An isoleucine closes the target's chain, at the tip of a hydrophobic strand whose backbone can pair with a strand from another protein. The target is a DUF5678 domain-containing protein from Methanosarcinales, possibly just one domain of it.

Target sequence: MRDKDHEWIIEHEQELETKYSGKYVAVVDGTIVAVERTSLEADKKGREKTKKLPLVTYVPKSGEELVLI

Starting binder, 77 residues: QLIKKVKDPAEKRVLKDQLYIFALRAKKAGGGKVTFRFSKELAKKLLIVLEELIEEEEEEEMKDFKKIFKAIFEKLQ

Modelled complex:
């Protein structure tokens, strides 16, 4: 379970949106290891670089679809 | 009984991970308003995986996440 990397992503949400808007970011052990246009490519490169399963998240663009809870 | 599914195991894992990030954000908001942003393409895939997650039996610690998953599912429909 990669709970610490989930927490890392939430804590760094604004930084990610500033730097990686519209991209997929792969995270391993609190480190960004790949930034790609697709989730599968980010996952693949993260796995190749680290030999671990990365946590991949989409970083939204300004004006993209919203869901309120 | 043909059910639309995400077949690629790596793609399914990544989609589940994304949903857990959304659910954790909602939990940290503690009942406050939360917004989620995603592309239309991502939303379609998330809806498929959400239906699967809502149907699954979960451990006690995951019950709050299931409530959040149901709320996201209803908004995406």
């Amino acid at each position: 379970m990669r709970d610490k990397d989930h927490e890392w992503i939430i804590e760094h949400e604004q930084e990610l949106e500033t730097k990686y808007s519209g991209k997929y970011v792969a995270v391993v052990d609190g480190t960004i290891v790949a930034v790609e246009r697709t989730s599968l490519e980010a996952d693949k490169k993260g796995r190749e670089k680290t030999k671990k399963l990365p946590l991949v998240t989409y970083v939204p663009k300004s004006g993209e679809e919203l869901v309120l809870i | 009984q043909l059910i639309k599914k995400v077949k690629d195991p790596a793609e399914k894992r990544v989609l589940k991970d994304q949903l857990y990030i959304f659910a954790l954000r909602a939990k940290k908001a503690g009942g406050g308003k939360v917004t989620f942003r995603f592309s239309k393409e991502l939303a379609k895939k998330l809806l498929i995986v959400l239906e699967e997650l809502i149907e699954e039996e979960e451990e006690e610690e995951m019950k709050d996440f299931k409530k959040i998953f149901k709320a996201i599912f209803e908004k995406l429909q």

The binder lays its first helix across the target's Ile10, Leu55 and Val56, and pairs its strand with the target's Glu65 to Ile69. Every structure here is computed, and every verdict on binding is a prediction rather than a measurement. Each design makes swaps in the binder and is compared with the baseline, the best design so far.

Problem. What follows from Gln18 to Leu in the first helix, with Lys40 to Arg in the second?

Solution. Predicted binding is weaker. Gln18 hydrogen-bonds to the target's Thr57 and the backbone of Tyr58, whereas leucine can only rest against them. Arg40 gains a salt bridge to the target's Glu65, but the pair is dropped.

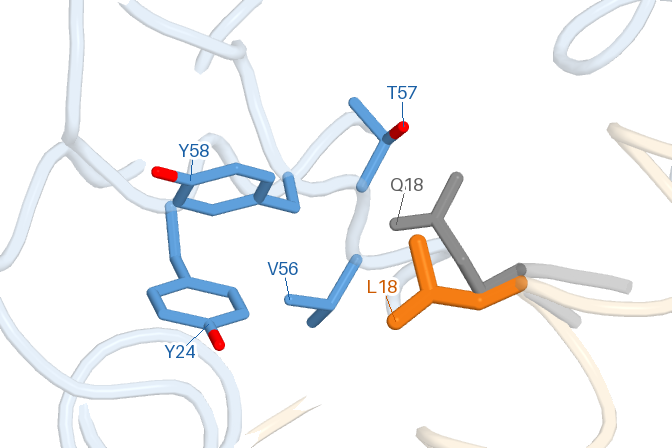
Gln18 to Leu near the target's Thr57 and Tyr58, with the old side chain gray, the new one orange and target residues blue. Here and below, any dashes link polar atoms that lie close in one sampled model; the discussion ignores those that don't recur across predictions.

Problem. How does Val14 to Lys in the first helix fare with Leu42 to Ile in the second?

Solution. The design is far less likely to bind, and the model cannot place it reliably. In the baseline, Val14 sits against the target's Asp43 and Val56, and Leu42 against its Tyr58. A long, charged chain may fit poorly at 14, though either swap could be responsible.

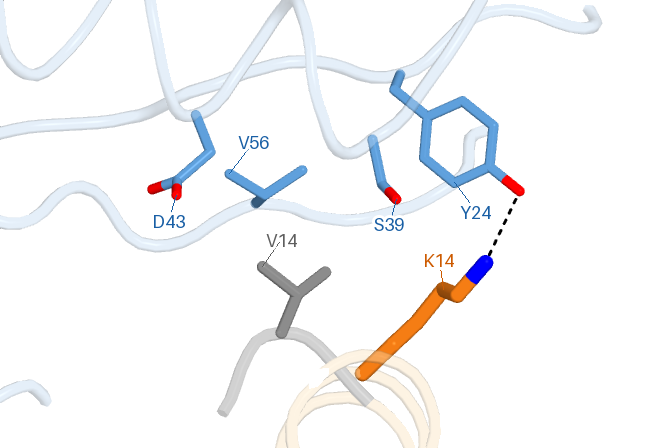
Val14 to Lys beside the target's Asp43 and Val56.

Problem. What does Arg37 to Tyr do in the binder's strand?

Solution. It is predicted to destabilize the complex. Arginine forms a salt bridge with the target's Glu17 and a hydrogen bond to its Lys61 backbone. Tyrosine lies along that loop but makes neither. Backbone bonds to the target's Val67 and Ile69 also vanish, suggesting that arginine helps align the strands.

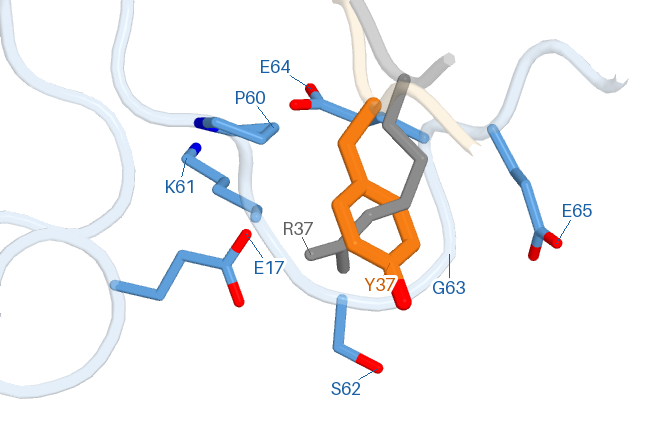
Arg37 to Tyr near the target's Glu17, Pro60 and Lys61.

Problem. What happens with Asp17 to Ile in the first helix?

Solution. Predicted binding is much weaker, with no dependable arrangement of the complex. Aspartate pairs with the target's Arg2 while resting on its Leu55. Isoleucine is branched and cannot hydrogen-bond through its side chain, so the spot may need a polar group of roughly aspartate's shape.

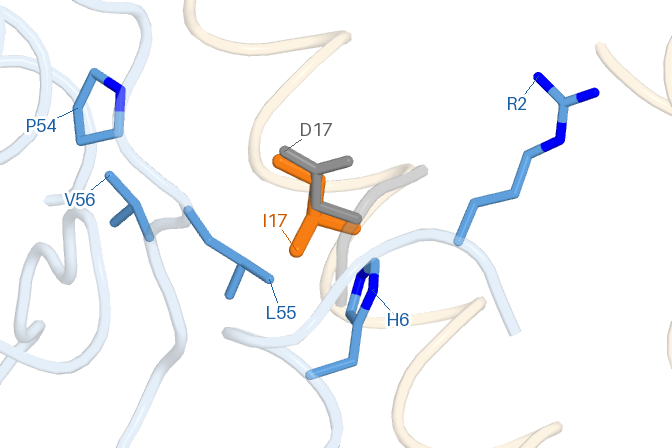
Asp17 to Ile near the target's Arg2 and Leu55.

Problem. How does the same helix respond to Ala10 to Val?

Solution. Predicted binding is essentially unchanged, and the baseline stays. Alanine only grazes the target's Leu40 and Asp43, while valine settles against both. There seems to be room here, but little reward for filling it.

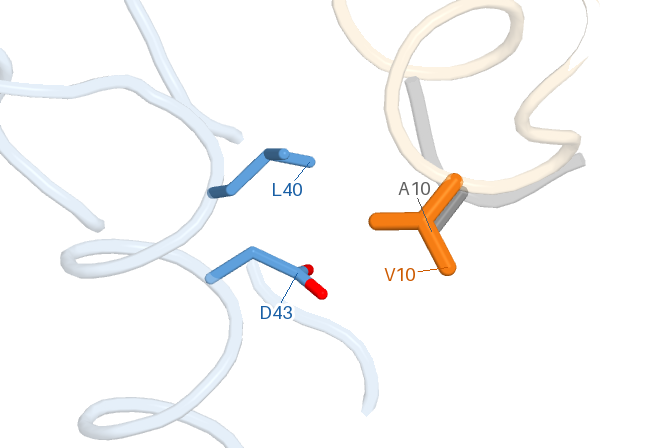
Ala10 to Val beside the target's Leu40 and Asp43.

Problem. What comes of Arg25 to Lys in the first helix and Phe38 to Met in the strand?

Solution. The pair is predicted to stabilize the complex and becomes the baseline. Lys25 preserves the salt bridge to the target's Glu13. Phe38 leans on the target's Val67, whereas methionine meets Leu66, as the binder's Lys75 now does too. A flexible chain may suit this strand, but neither swap is tested alone.

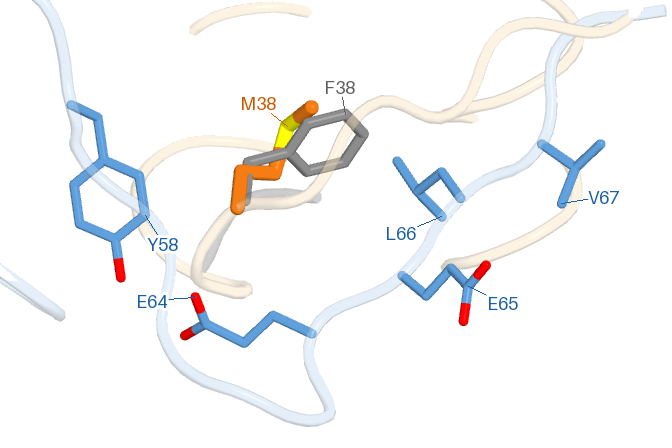
Phe38 to Met near the target's Leu66 and Val67.

Problem. Where do Asp17 to Ser and, in the loop after the strand, Ser39 to Val lead?

Solution. The model finds binding far less likely and offers no trustworthy complex. Serine at 17 may be too short to replace aspartate beside the target's Arg2 and Leu55. The binder's Ser39 only brushes the target's Tyr58 and Glu64, yet its replacement could also matter.

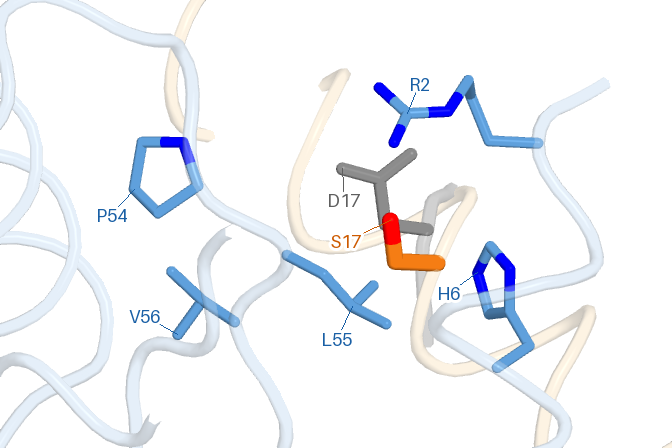
Asp17 to Ser near the target's Arg2 and Leu55.

Problem. What is the effect of Leu42 to Arg in the second helix?

Solution. Predicted binding is stronger, so Arg42 joins the baseline. Like leucine, it lies against the target's Tyr58, and its long chain and flat tip suit an aromatic ring. The gain may partly be indirect: the binder's Val14 now meets the target's Tyr24, Asp17 hydrogen-bonds to the target's His6, and the binder's Arg13 no longer crowds the target's positive Arg47.

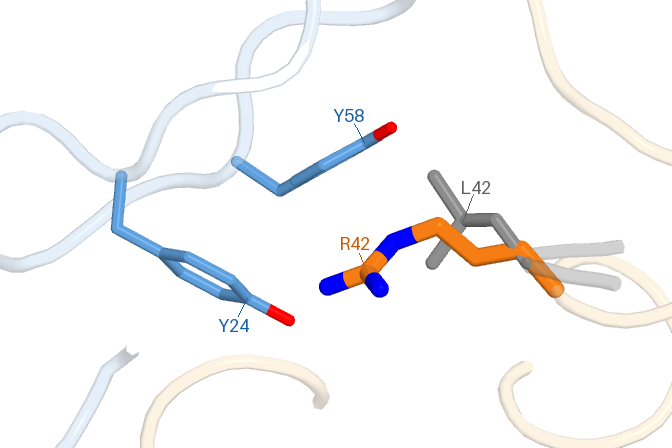
Leu42 to Arg near the target's Tyr24 and Tyr58, with the old binder laid onto the new pose.

Problem. What about Lys33 to His and Ser39 to Asn, in the loops flanking the strand?

Solution. They are predicted to destabilize the complex greatly. Lysine rests on the target's Leu68, which the shorter histidine hardly reaches. Asn39 adds a hydrogen bond to the target's Glu64, but the binder's Arg37 loses one to the target's Ser62 backbone, and the Arg13 repulsion returns.

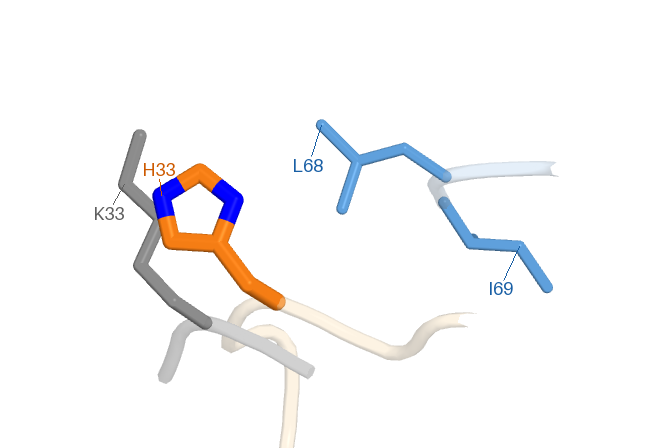
Lys33 to His beside the target's Leu68 and Ile69.

Problem. How do two aromatic swaps fare, Val14 to Phe and Met38 to Phe?

Solution. Predicted binding is far weaker. Phe14 keeps valine's contacts with the target's Tyr24 and Val56 and spreads onto its Ser39 and Thr57. Phe38 lacks the backbone bond to the target's Glu65 that Met38 makes in the current baseline. Either ring may disturb the fit.

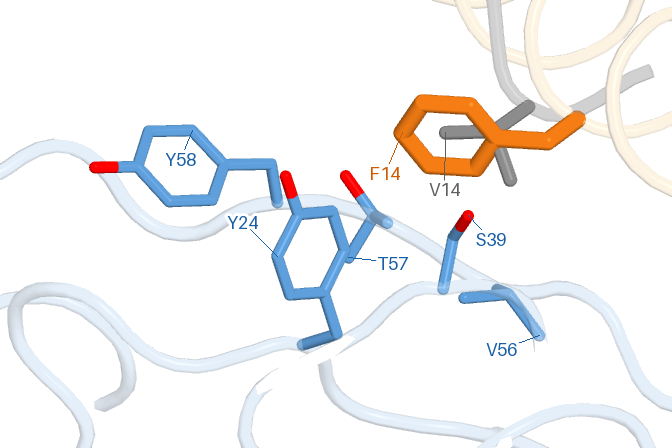
Val14 to Phe among the target's Tyr24, Ser39, Val56 and Thr57.

Problem. What results from Thr35 to Val in the strand, together with Lys40 to Arg?

Solution. By the model, this design is much less likely to bind. Threonine touches the target's Leu66 and Leu68, valine only Leu68. Arg40 again bridges to the target's Glu65, while the binder's Arg37 lets go of the target's Ser62. An extra salt bridge does not guarantee a better prediction.

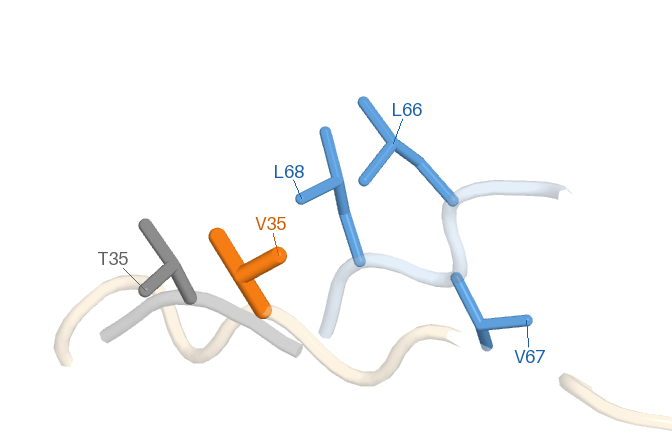
Thr35 to Val beside the target's Leu66 and Leu68.

Problem. What happens when Val14 to Ile accompanies Ser39 to Ala?

Solution. The predicted complex is much less stable. Ile14 keeps the target's Val56 but trades its Tyr24 for its Ser39, Leu40 and Asp43. Ala39 gives up serine's contact with the target's Glu64, and the binder's Thr35 leaves both its leucine partners. The blame cannot be divided.

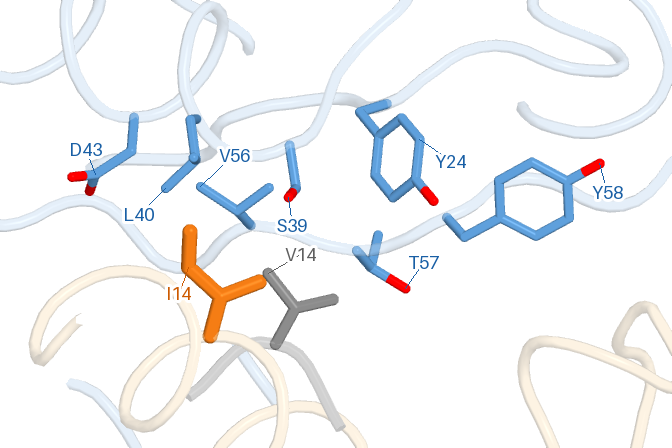
Val14 to Ile near the target's Tyr24, Leu40, Asp43 and Val56.

Problem. What does Lys40 to Tyr do alone?

Solution. Predicted binding weakens sharply. Lysine has no lasting partner, and tyrosine merely skims the target's Glu65. However, the binder's Arg37 loses its bonds to the target's Ser62 and Glu64 backbone, so the effect may travel through neighboring residues.

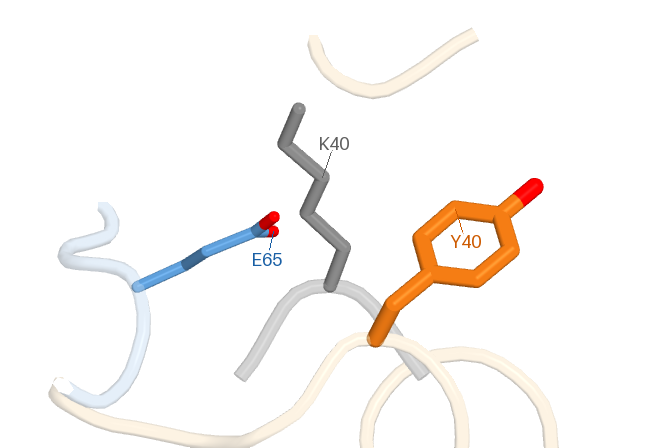
Lys40 to Tyr beside the target's Glu65.

Problem. And Val14 to Phe by itself?

Solution. This single swap is predicted to destabilize the complex severely. The ring adds the target's Ser39, Thr57 and Tyr58 to valine's contacts, but the binder's Asp17 and Tyr20 both lose the target's His6. Extra bulk probably shifts the helix out of its seat.

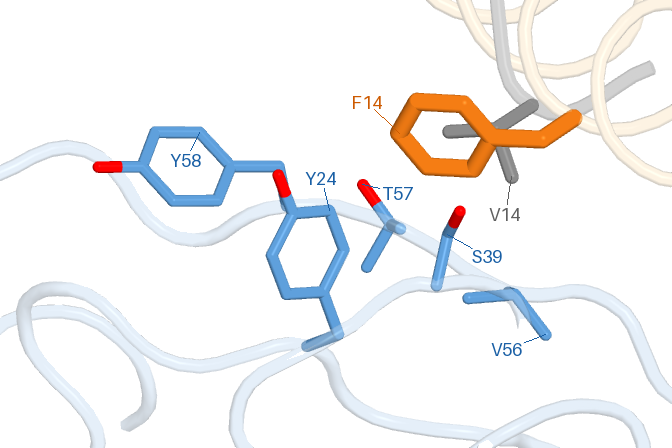
Val14 to Phe among the target's Tyr24, Val56, Thr57 and Tyr58.

Problem. How does the third helix take Lys75 to Phe?

Solution. The model rates binding as less likely. Lysine lies on the target's Val67 and Ile69 and hydrogen-bonds to its Leu68 backbone. Phenylalanine meets the target's Glu65 and Val67 but cannot donate that bond, which may explain the loss.

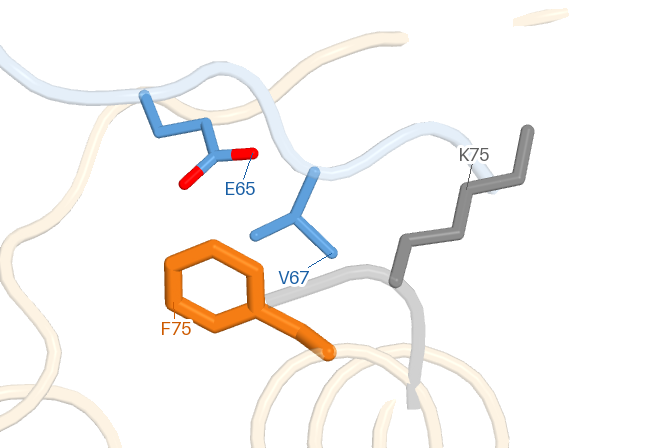
Lys75 to Phe near the target's Glu65 and Val67, with the old binder laid onto the new pose.

Problem. What follows from Gly32 to Phe, just before the strand, with Arg37 to Tyr?

Solution. Predicted binding is much weaker. Phe32, like glycine, scarcely reaches the target's Ile69. Tyr37 forfeits the salt bridge to the target's Glu17 and the bonds to its Ser62 and Glu64 backbone, in keeping with this swap's earlier result.

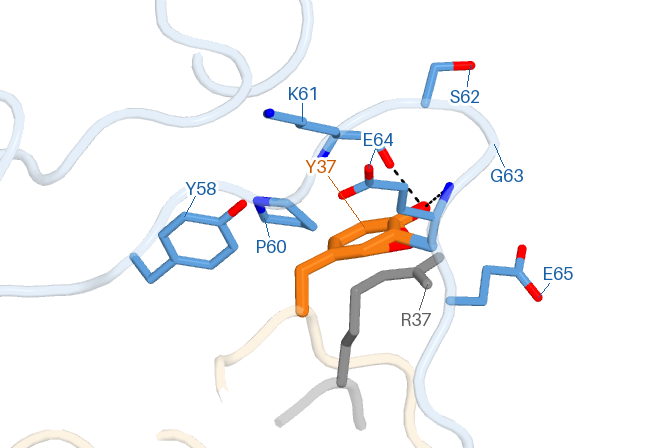
Arg37 to Tyr near the target's Pro60 to Glu65 stretch, with the old binder laid onto the new pose.

Problem. What comes of Tyr20 to Asn in the first helix and Ile72 to Phe in the third?

Solution. A large loss of stability is predicted. Tyr20 rests on the target's His6, which asparagine only grazes. Ile72 covers the target's Val67 and Ile69, while phenylalanine leaves Ile69 and spans Leu66 to Leu68. Either change could loosen the fit.

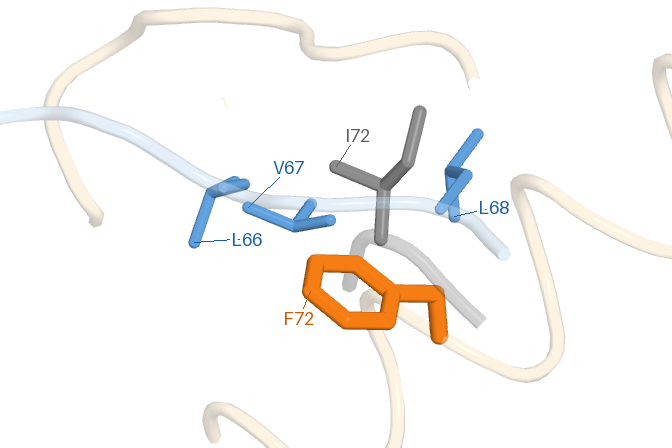
Ile72 to Phe along the target's Leu66, Val67 and Leu68, with the old binder laid onto the new pose.

Problem. What do Arg13 to Gln and Asp17 to Asn do in the first helix?

Solution. Predicted binding is stronger, and both swaps are kept. Arg13 bridges to the target's Asp43 but sits near its positive Arg2; glutamine makes no lasting contact. Asn17 gives up aspartate's bonds to the target's Arg2 and His6, stays on Leu55 and hydrogen-bonds to the Val56 backbone. The binder's Glu11 also gains the target's Tyr24. Less repulsion and a new backbone bond may outweigh two lost salt bridges, though neither swap is isolated.

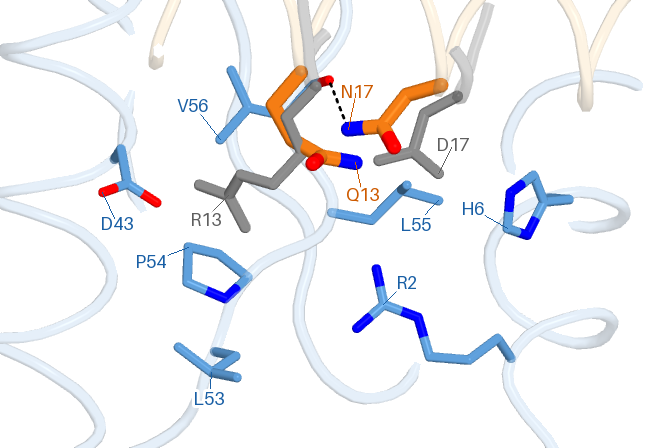
Arg13 to Gln and Asp17 to Asn near the target's Arg2, Asp43, Leu55 and Val56.

This design is the best overall, carrying Arg13 to Gln, Asp17 to Asn, Arg25 to Lys, Phe38 to Met and Leu42 to Arg. Its predicted binding is far stronger than the starting binder's, and the model is confident of its interface.

Final sequence: QLIKKVKDPAEKQVLKNQLYIFALKAKKAGGGKVTFRMSKERAKKLLIVLEELIEEEEEEEMKDFKKIFKAIFEKLQ

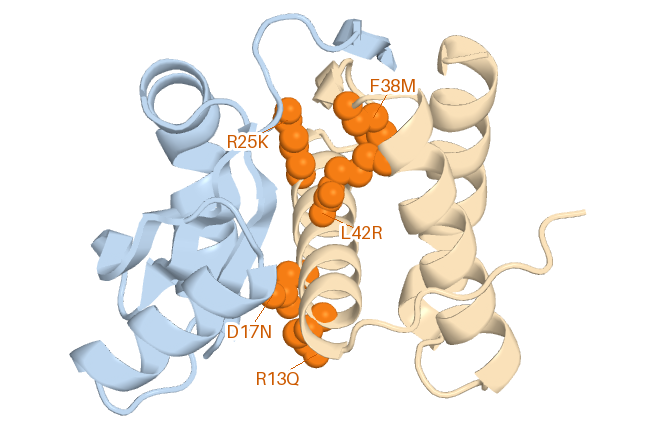
The whole final complex, with the target pale blue, the binder pale orange and side chains that differ from the start as orange spheres.

The predictions favor a binder whose residues 34, 36 and 38 pair backbones with the target's Ile69, Val67 and Glu65. Beside this strand, they favor arginine at 37 for the target's Glu17 and loop backbone, and arginine at 42 against its Tyr58 and Tyr24. The binder's Ile72 covers the target's Val67 and Ile69, as does Lys75, which can also donate a hydrogen bond.

Along the first helix, the favored binder has a compact valine at 14, asparagine at 17 paired with neutral glutamine at 13, hydrophobic Ile21 and Leu24 on the target's His6 and Ile10, and a positive residue at 25 for the target's Glu13. The predictions discourage aromatic rings at binder positions 14, 37, 40 and 75, isoleucine at 17 and, more tentatively, positive charge near the target's Arg2 and Arg47.